# Fitting a nanobody to a helical surface of bromoperoxidase-catalase

The chemical problem at this site is how to cover a greasy, uneven surface without stranding the polar groups scattered through it. The target, a stretch of bromoperoxidase-catalase from Janthinobacterium sp. AD80, presents helices on which leucines and aromatic rings sit beside amides and an aspartate. Burying hydrocarbon generally pays, while burying a polar group costs energy unless it finds a partner.

Target sequence: MEDDFTQAGNLFRLMSEQAKQNLFDNLAGPLSQVRPETLQRQLGHFDQADAAYGAGVRAALAARGVVL

Starting nanobody (VHH): QVQLVESGGGLVQPGGSLRLSCVDSRSTFGFYTRNWYRQAPGKERELVAALFTDGTTGYADSVKGRFTISRDNAKNTVYLQMRDLKPEDTAVYYCNLLDLLNLGNSPWGQGTQVTVSS

The predicted pose of the binder on its target:
Amino acid sequence: MEDDFTQAGNLFRLMSEQAKQNLFDNLAGPLSQVRPETLQRQLGHFDQADAAYGAGVRAALAARGVVL
Amino acid sequence: QVQLVESGGGLVQPGGSLRLSCVDSRSTFGFYTRNWYRQAPGKERELVAALFTDGTTGYADSVKGRFTISRDNAKNTVYLQMRDLKPEDTAVYYCNLLDLLNLGNSPWGQGTQVTVSS
């Protein structure tokens, strides 16, 4: 069985571009309210799943004024 | 506690149809991909269908045109409608929810057996 990060990456790559953008925007809200340590850990998990997953979330956070 | 309950499996003749159900008694909100996997004897578990948060779907090539994934939000139930079933579709079918926010915490069900034979 694939690990959860590999599974998440595989499924992420099947999403439409609009679905991916909606995902990033939806994740950025809750993530903008967490402590920096927690945020960095979660960003690392997204990177493990797929580099574009992590990059997209970072871009959505930046659009909300979150400095990483 | 997170519980996924699959049902709807059974014995069916080639060319037949079944509809599988997966109830998630605890998932109401969040960013979940809803997925069906299957595992035939002696083989690894493989993705069959995925329902993404925007309502779009993905399918394994072996089932495209024959299987349809859908969801009834009021019942917190995900369905897999299987048509034109073939002996190679024989497997235990599992539903799975992938939490897109908290990767690494994806619950699985117990599975439901589908057997396609003459």

All structures and binding changes here are computed, not measured. Numbering runs sequentially along each chain rather than following an antibody scheme. Every edit is to the binder, and each variant is compared with the baseline, meaning the best design so far.

## T33->W + D54->T

T33 in CDR1 rests against target L11, while D54 in CDR2 grazes target A19 and N22. Predicted affinity is essentially unchanged, so the baseline stays.

W33 reaches target A8, L11, F12, M15 and L23, and T54 stays peripheral, but binder N35 loses its contact with L11. The large ring may simply trade one kind of packing for another.

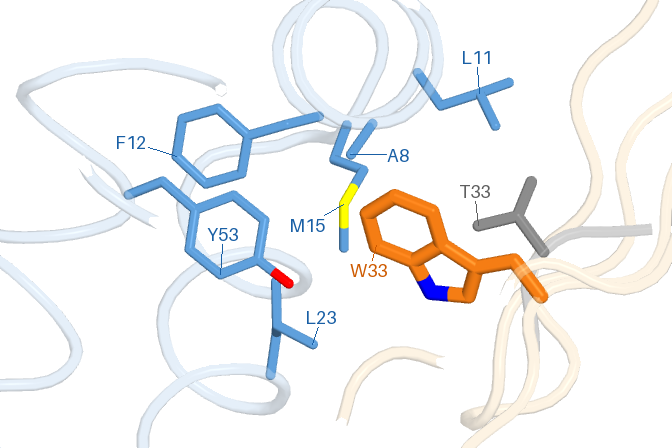
T33->W beside target A8, L11, F12, M15 and L23, with the old side chain gray, the new one orange and target residues blue. Here and below, any dashes link polar atoms that lie close in one sampled model; the text goes by what most predictions agree on, which may be fewer bonds.

## F31->G + N35->W

Both positions are in CDR1, where F31 lies against target N26 and L27 and N35 meets target L11. The pair lowers predicted affinity.

The variant cannot be placed reliably, so its contacts are unknown. Glycine removes a ring and tryptophan may crowd target L11, and either could be responsible.

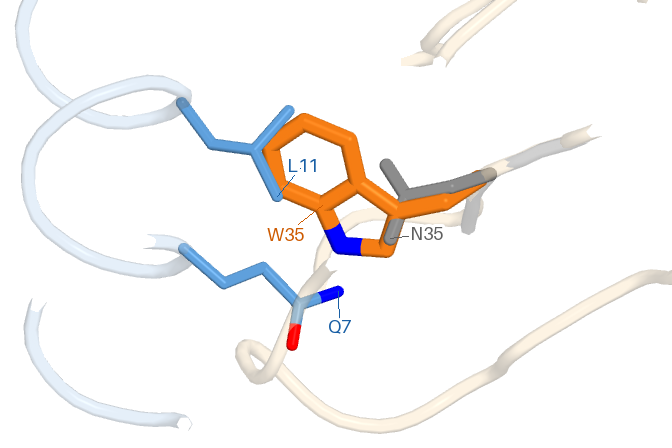
N35->W near target Q7 and L11, with the variant overlaid on the baseline pose.

## D54->N + L103->P

D54 sits at the fringe, whereas L103 in CDR3 nestles among target F5, A8, H45 and F46. Predicted affinity is lower.

No dependable pose emerges. Proline is the likelier suspect, since it shortens the side chain and restricts the loop backbone, but the edits are not separated.

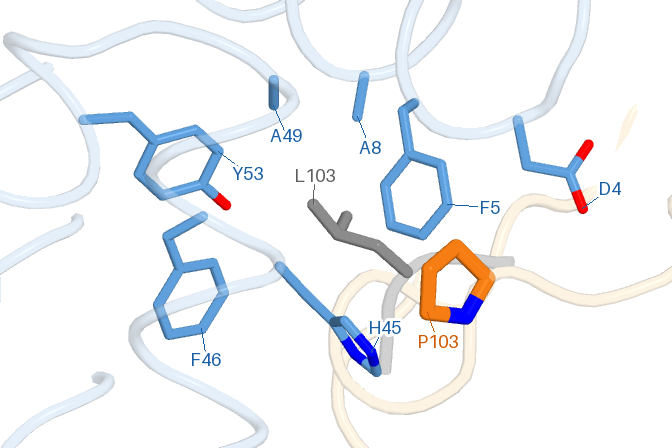
L103->P among target F5, A8, H45, F46 and Y53.

## F31->H + L103->R

F31 covers target N26 and L27, and L103 occupies the aromatic patch around target F5 and F46. This variant has lower predicted affinity.

Its placement is uncertain. Both replacements are more polar, and arginine's charge would probably be expensive to bury in that patch.

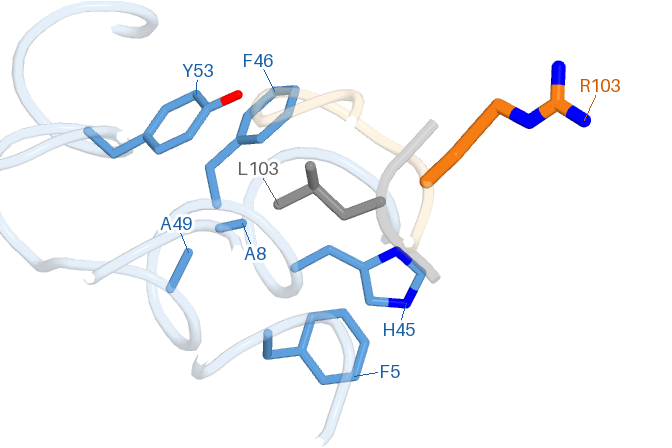
L103->R superimposed on the baseline pose, with target F5, A8, H45 and F46.

## N35->F + N96->I

N35 touches target L11, and N96 in CDR3 hydrogen-bonds to target Q7. With both made hydrophobic, predicted affinity drops.

There is no trustworthy structure to inspect, but an isoleucine side chain cannot hydrogen-bond, so target Q7 may be left short of a partner.

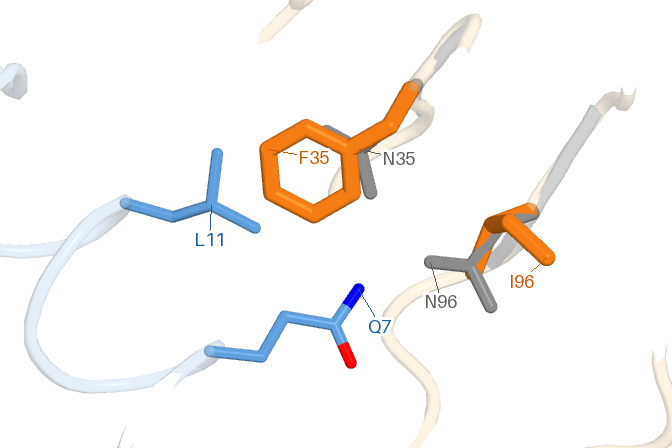
N35->F + N96->I near target Q7 and L11, overlaid on the baseline pose.

## D54->V + L101->I

D54 skims target A19 and N22, while L101 in CDR3 leans on target L27 and L31. Predicted affinity comes out lower.

The binding geometry is unresolved. Both new residues branch next to the backbone, which could change loop shape or fit even where hydrophobicity is preserved.

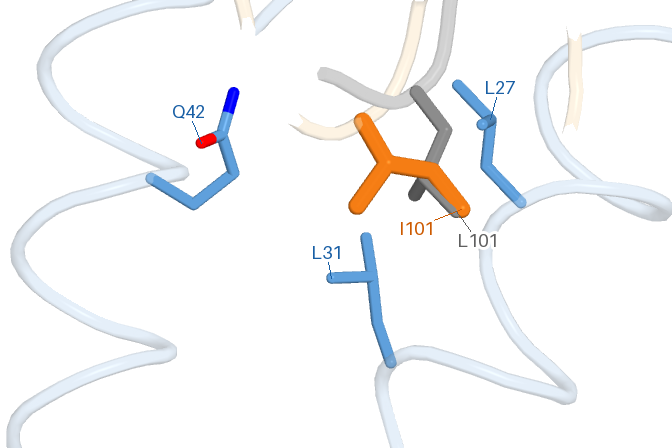
L101->I with target L27, L31 and Q42.

## A50->L + G104->L

A50 in CDR2 only brushes target L11, as G104 in CDR3 does target D4. Enlarging both gives lower predicted affinity.

With no reliable pose, the cause is a guess: position 50 may lack room, or leucine may be a poor neighbor for the target's aspartate.

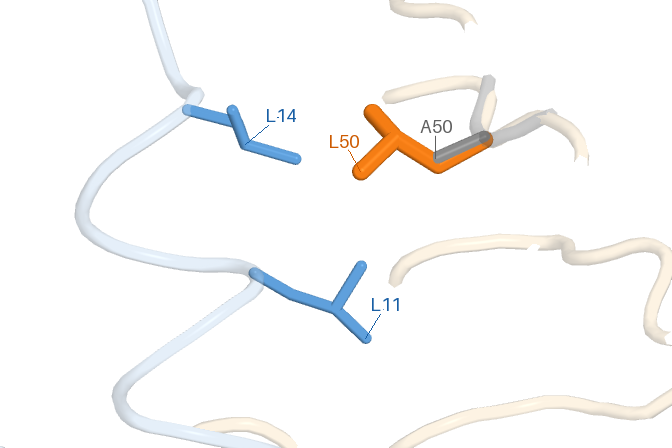
A50->L near target L11 and L14, with the variant placed on the baseline pose.

## F31->N + F52->M

F31 contacts target N26 and L27, and F52 in CDR2 covers target L11, L14 and M15. Predicted affinity falls.

New contacts cannot be assigned with confidence. Giving up two broad, rigid rings plausibly weakens packing against the helices.

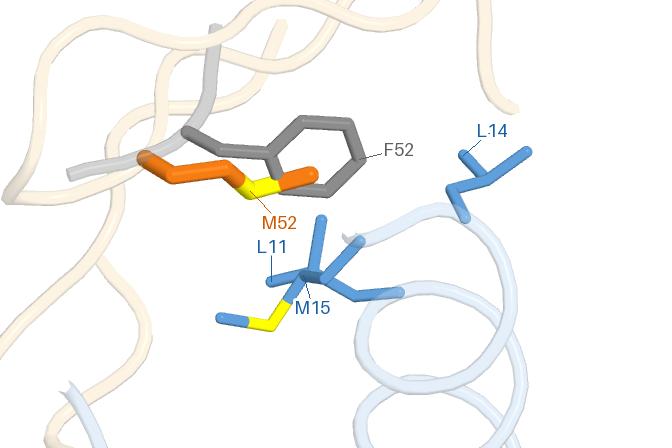
F52->M beside target L11, L14 and M15.

## N96->A + L103->P

N96 supplies a hydrogen bond to target Q7, and L103 sits against target F5, A8, H45 and F46. The result is lower predicted affinity.

The pose is again doubtful. Both variants containing P103 lose ground, which casts suspicion on proline, although the missing amide could also matter here.

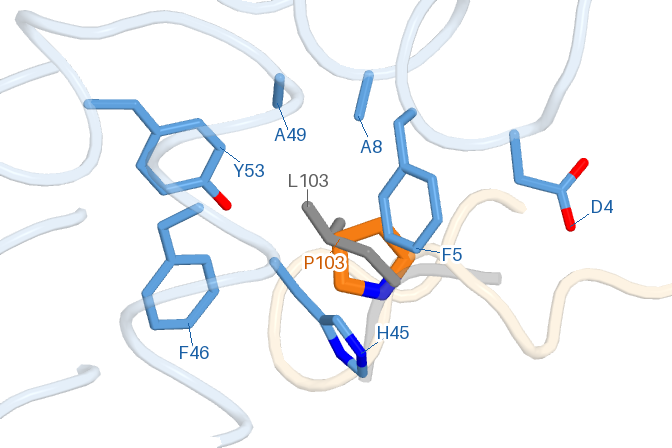
L103->P with target D4, F5, A8, H45 and F46.

## F52->E + L100->T

F52 lies over target L11, L14 and M15. L100 in CDR3 touches target L23 and hydrogen-bonds through its backbone to target Y53. Predicted affinity is lower than the baseline's.

No convincing arrangement is found. A carboxylate probably suits the leucine and methionine surface poorly, and threonine offers less hydrocarbon than leucine.

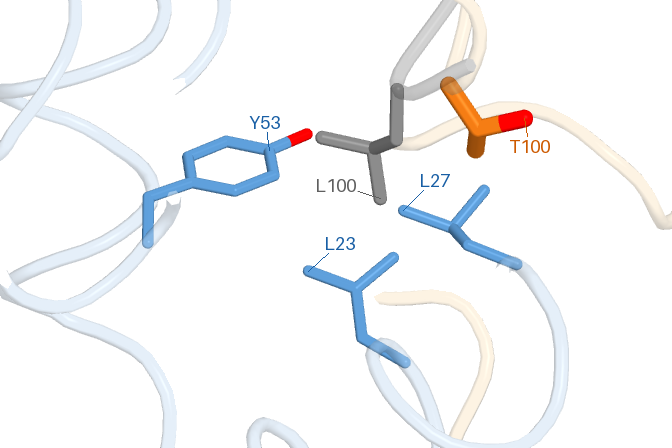
L100->T overlaid on the baseline pose, with target L23, L27 and Y53.

## T33->S + N105->S

T33 presses on target L11, while N105 in CDR3 makes only glancing contact with target D4. Predicted affinity is much higher, and both serines enter the baseline.

S105 hydrogen-bonds to target D4, S33 eases away from target L11, and the backbone of binder L101 gains a hydrogen bond to target Q42. The smaller side chains may let the loops settle better, though neither edit can be credited alone.

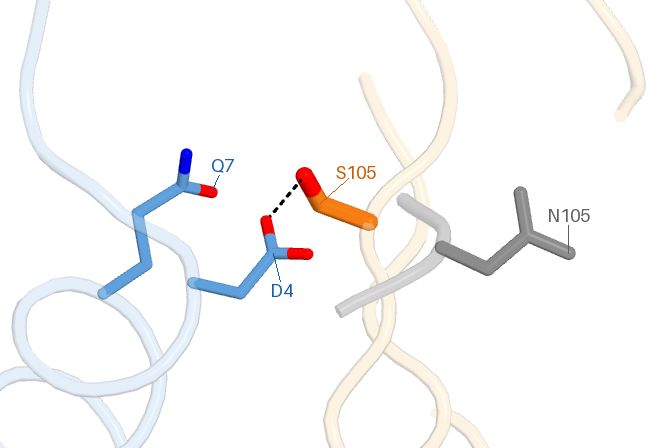
N105->S near target D4 and Q7, with the previous binder overlaid on the new pose.

## L103->W + S105->H

In the new baseline, L103 contacts target F5, A8, H45, F46 and Y53, and S105 bonds to target D4. Predicted affinity drops sharply.

W103 adds contacts with target D4 and A49 and a hydrogen bond to Y53. However, H105 loses the D4 bond, and binder F31 leaves target L27 and P30. The bulky indole may gain local contacts by shifting the binder out of register elsewhere.

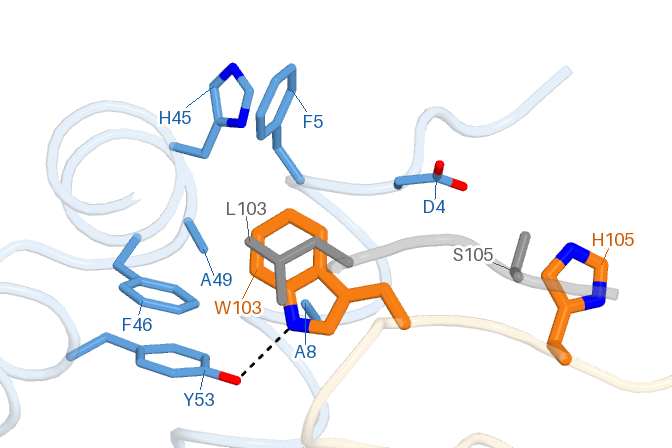
L103->W + S105->H amid target D4, F5, H45, F46, A49 and Y53.

## N96->H + L100->G

N96 bonds to target Q7, and the L100 side chain meets target L23. This pair has far lower predicted affinity.

Both interactions disappear, although G100 keeps the backbone bond to target Y53. Binder F31, D54 and L103 also lose interactions with target P30, N22 and H45, respectively, suggesting that the disturbance spreads across the interface.

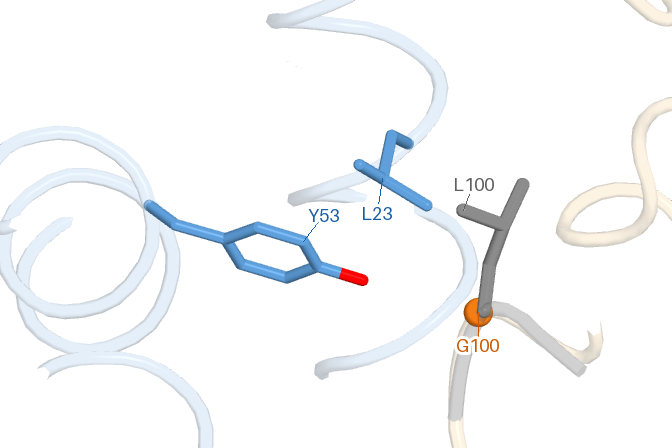
L100->G beside target L23 and Y53.

## L103->V + S105->E

L103 fills the target's aromatic patch, and S105 partners target D4. Predicted affinity is much lower.

The complex is too uncertain to read contacts from. Valine may fall short of the patch, and glutamate may be repelled by the target's aspartate.

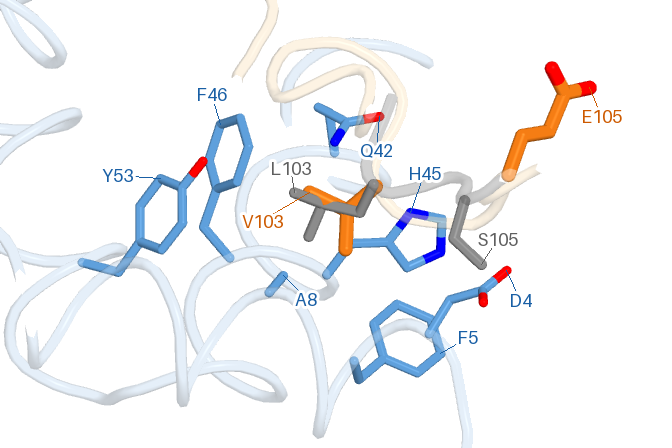
L103->V + S105->E with target D4, F5, A8, H45 and F46.

## S33->D + F52->L

S33 lightly touches target L11, and F52 rests on target L11 and M15. A large fall in predicted affinity follows.

L52 keeps both contacts, and D33 now presses against target L11. CDR3 gains some contacts, but binder L47 loses target L14, L98 loses target L11, and D54 loses its bond to target N22. Placing a charge against leucine is a plausible cost, as is losing the ring.

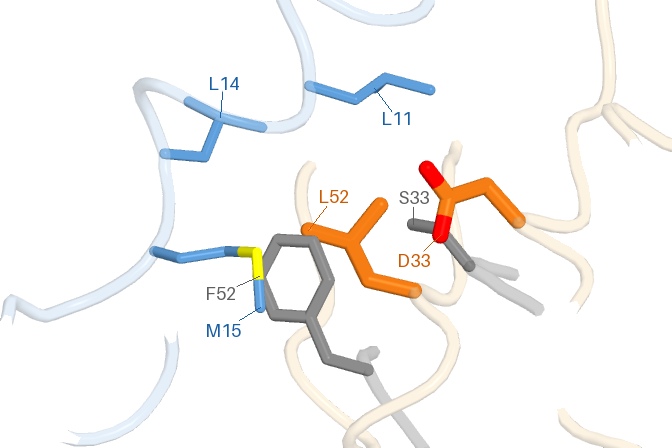
S33->D + F52->L near target L11, L14 and M15.

## L98->F + G104->R

In CDR3, L98 contacts target A8 and L11, while G104 just reaches target D4. Predicted affinity is higher, and this variant becomes the baseline.

F98 spreads across target D4, Q7, A8 and L11. R104 has only marginal contact with D4, and binder S105 loses its hydrogen bond there, so that bond appears dispensable in this setting. Broader packing by the ring is a likely reason for the gain, though arginine's attraction to the aspartate could contribute.

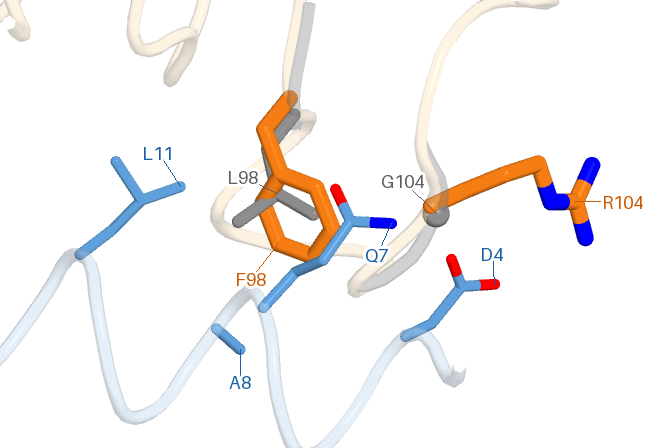
L98->F + G104->R beside target D4, Q7, A8 and L11.

## The resulting design and what this target wants

The best design carries T33->S + L98->F + G104->R + N105->S, and its predicted affinity is much higher than the starting nanobody's. Its interface is modelled with confidence.

Final sequence: QVQLVESGGGLVQPGGSLRLSCVDSRSTFGFYSRNWYRQAPGKERELVAALFTDGTTGYADSVKGRFTISRDNAKNTVYLQMRDLKPEDTAVYYCNLFDLLNLRSSPWGQGTQVTVSS

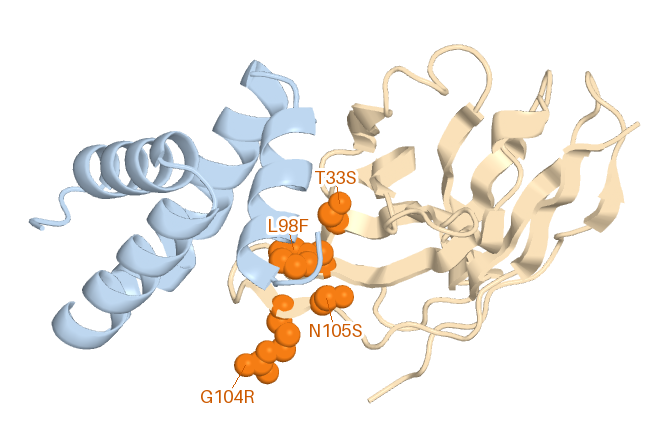
The whole final complex, with the target pale blue, the binder pale orange and side chains that differ from the start as orange spheres.

The predictions favor hydrophobic cover around target L11, supplied by binder F52, F98 and framework L47, with another ring, F31, over target N26, L27 and P30. They favor leucines along CDR3: L100 against target L23, L101 against target L27 and L31, and L103 in the aromatic patch. Variants with proline, arginine, tryptophan or valine at 103 all fare worse.

Among the binder's polar residues, the favored design keeps N96 bonded to target Q7, D54 bonded to target N22 and N35 beside target L11, along with CDR3 backbone bonds to target Q42 and Y53. Small serines at 33 and 105 do well together, and arginine is accommodated at 104.

The predictions argue against putting charge on the hydrophobic patches, stripping the rings or trimming the leucines at 100 and 103, and replacing the interface amides with hydrocarbon. Extra contacts alone do not guarantee higher predicted affinity. Because every variant changes two residues, each single-position preference remains an inference.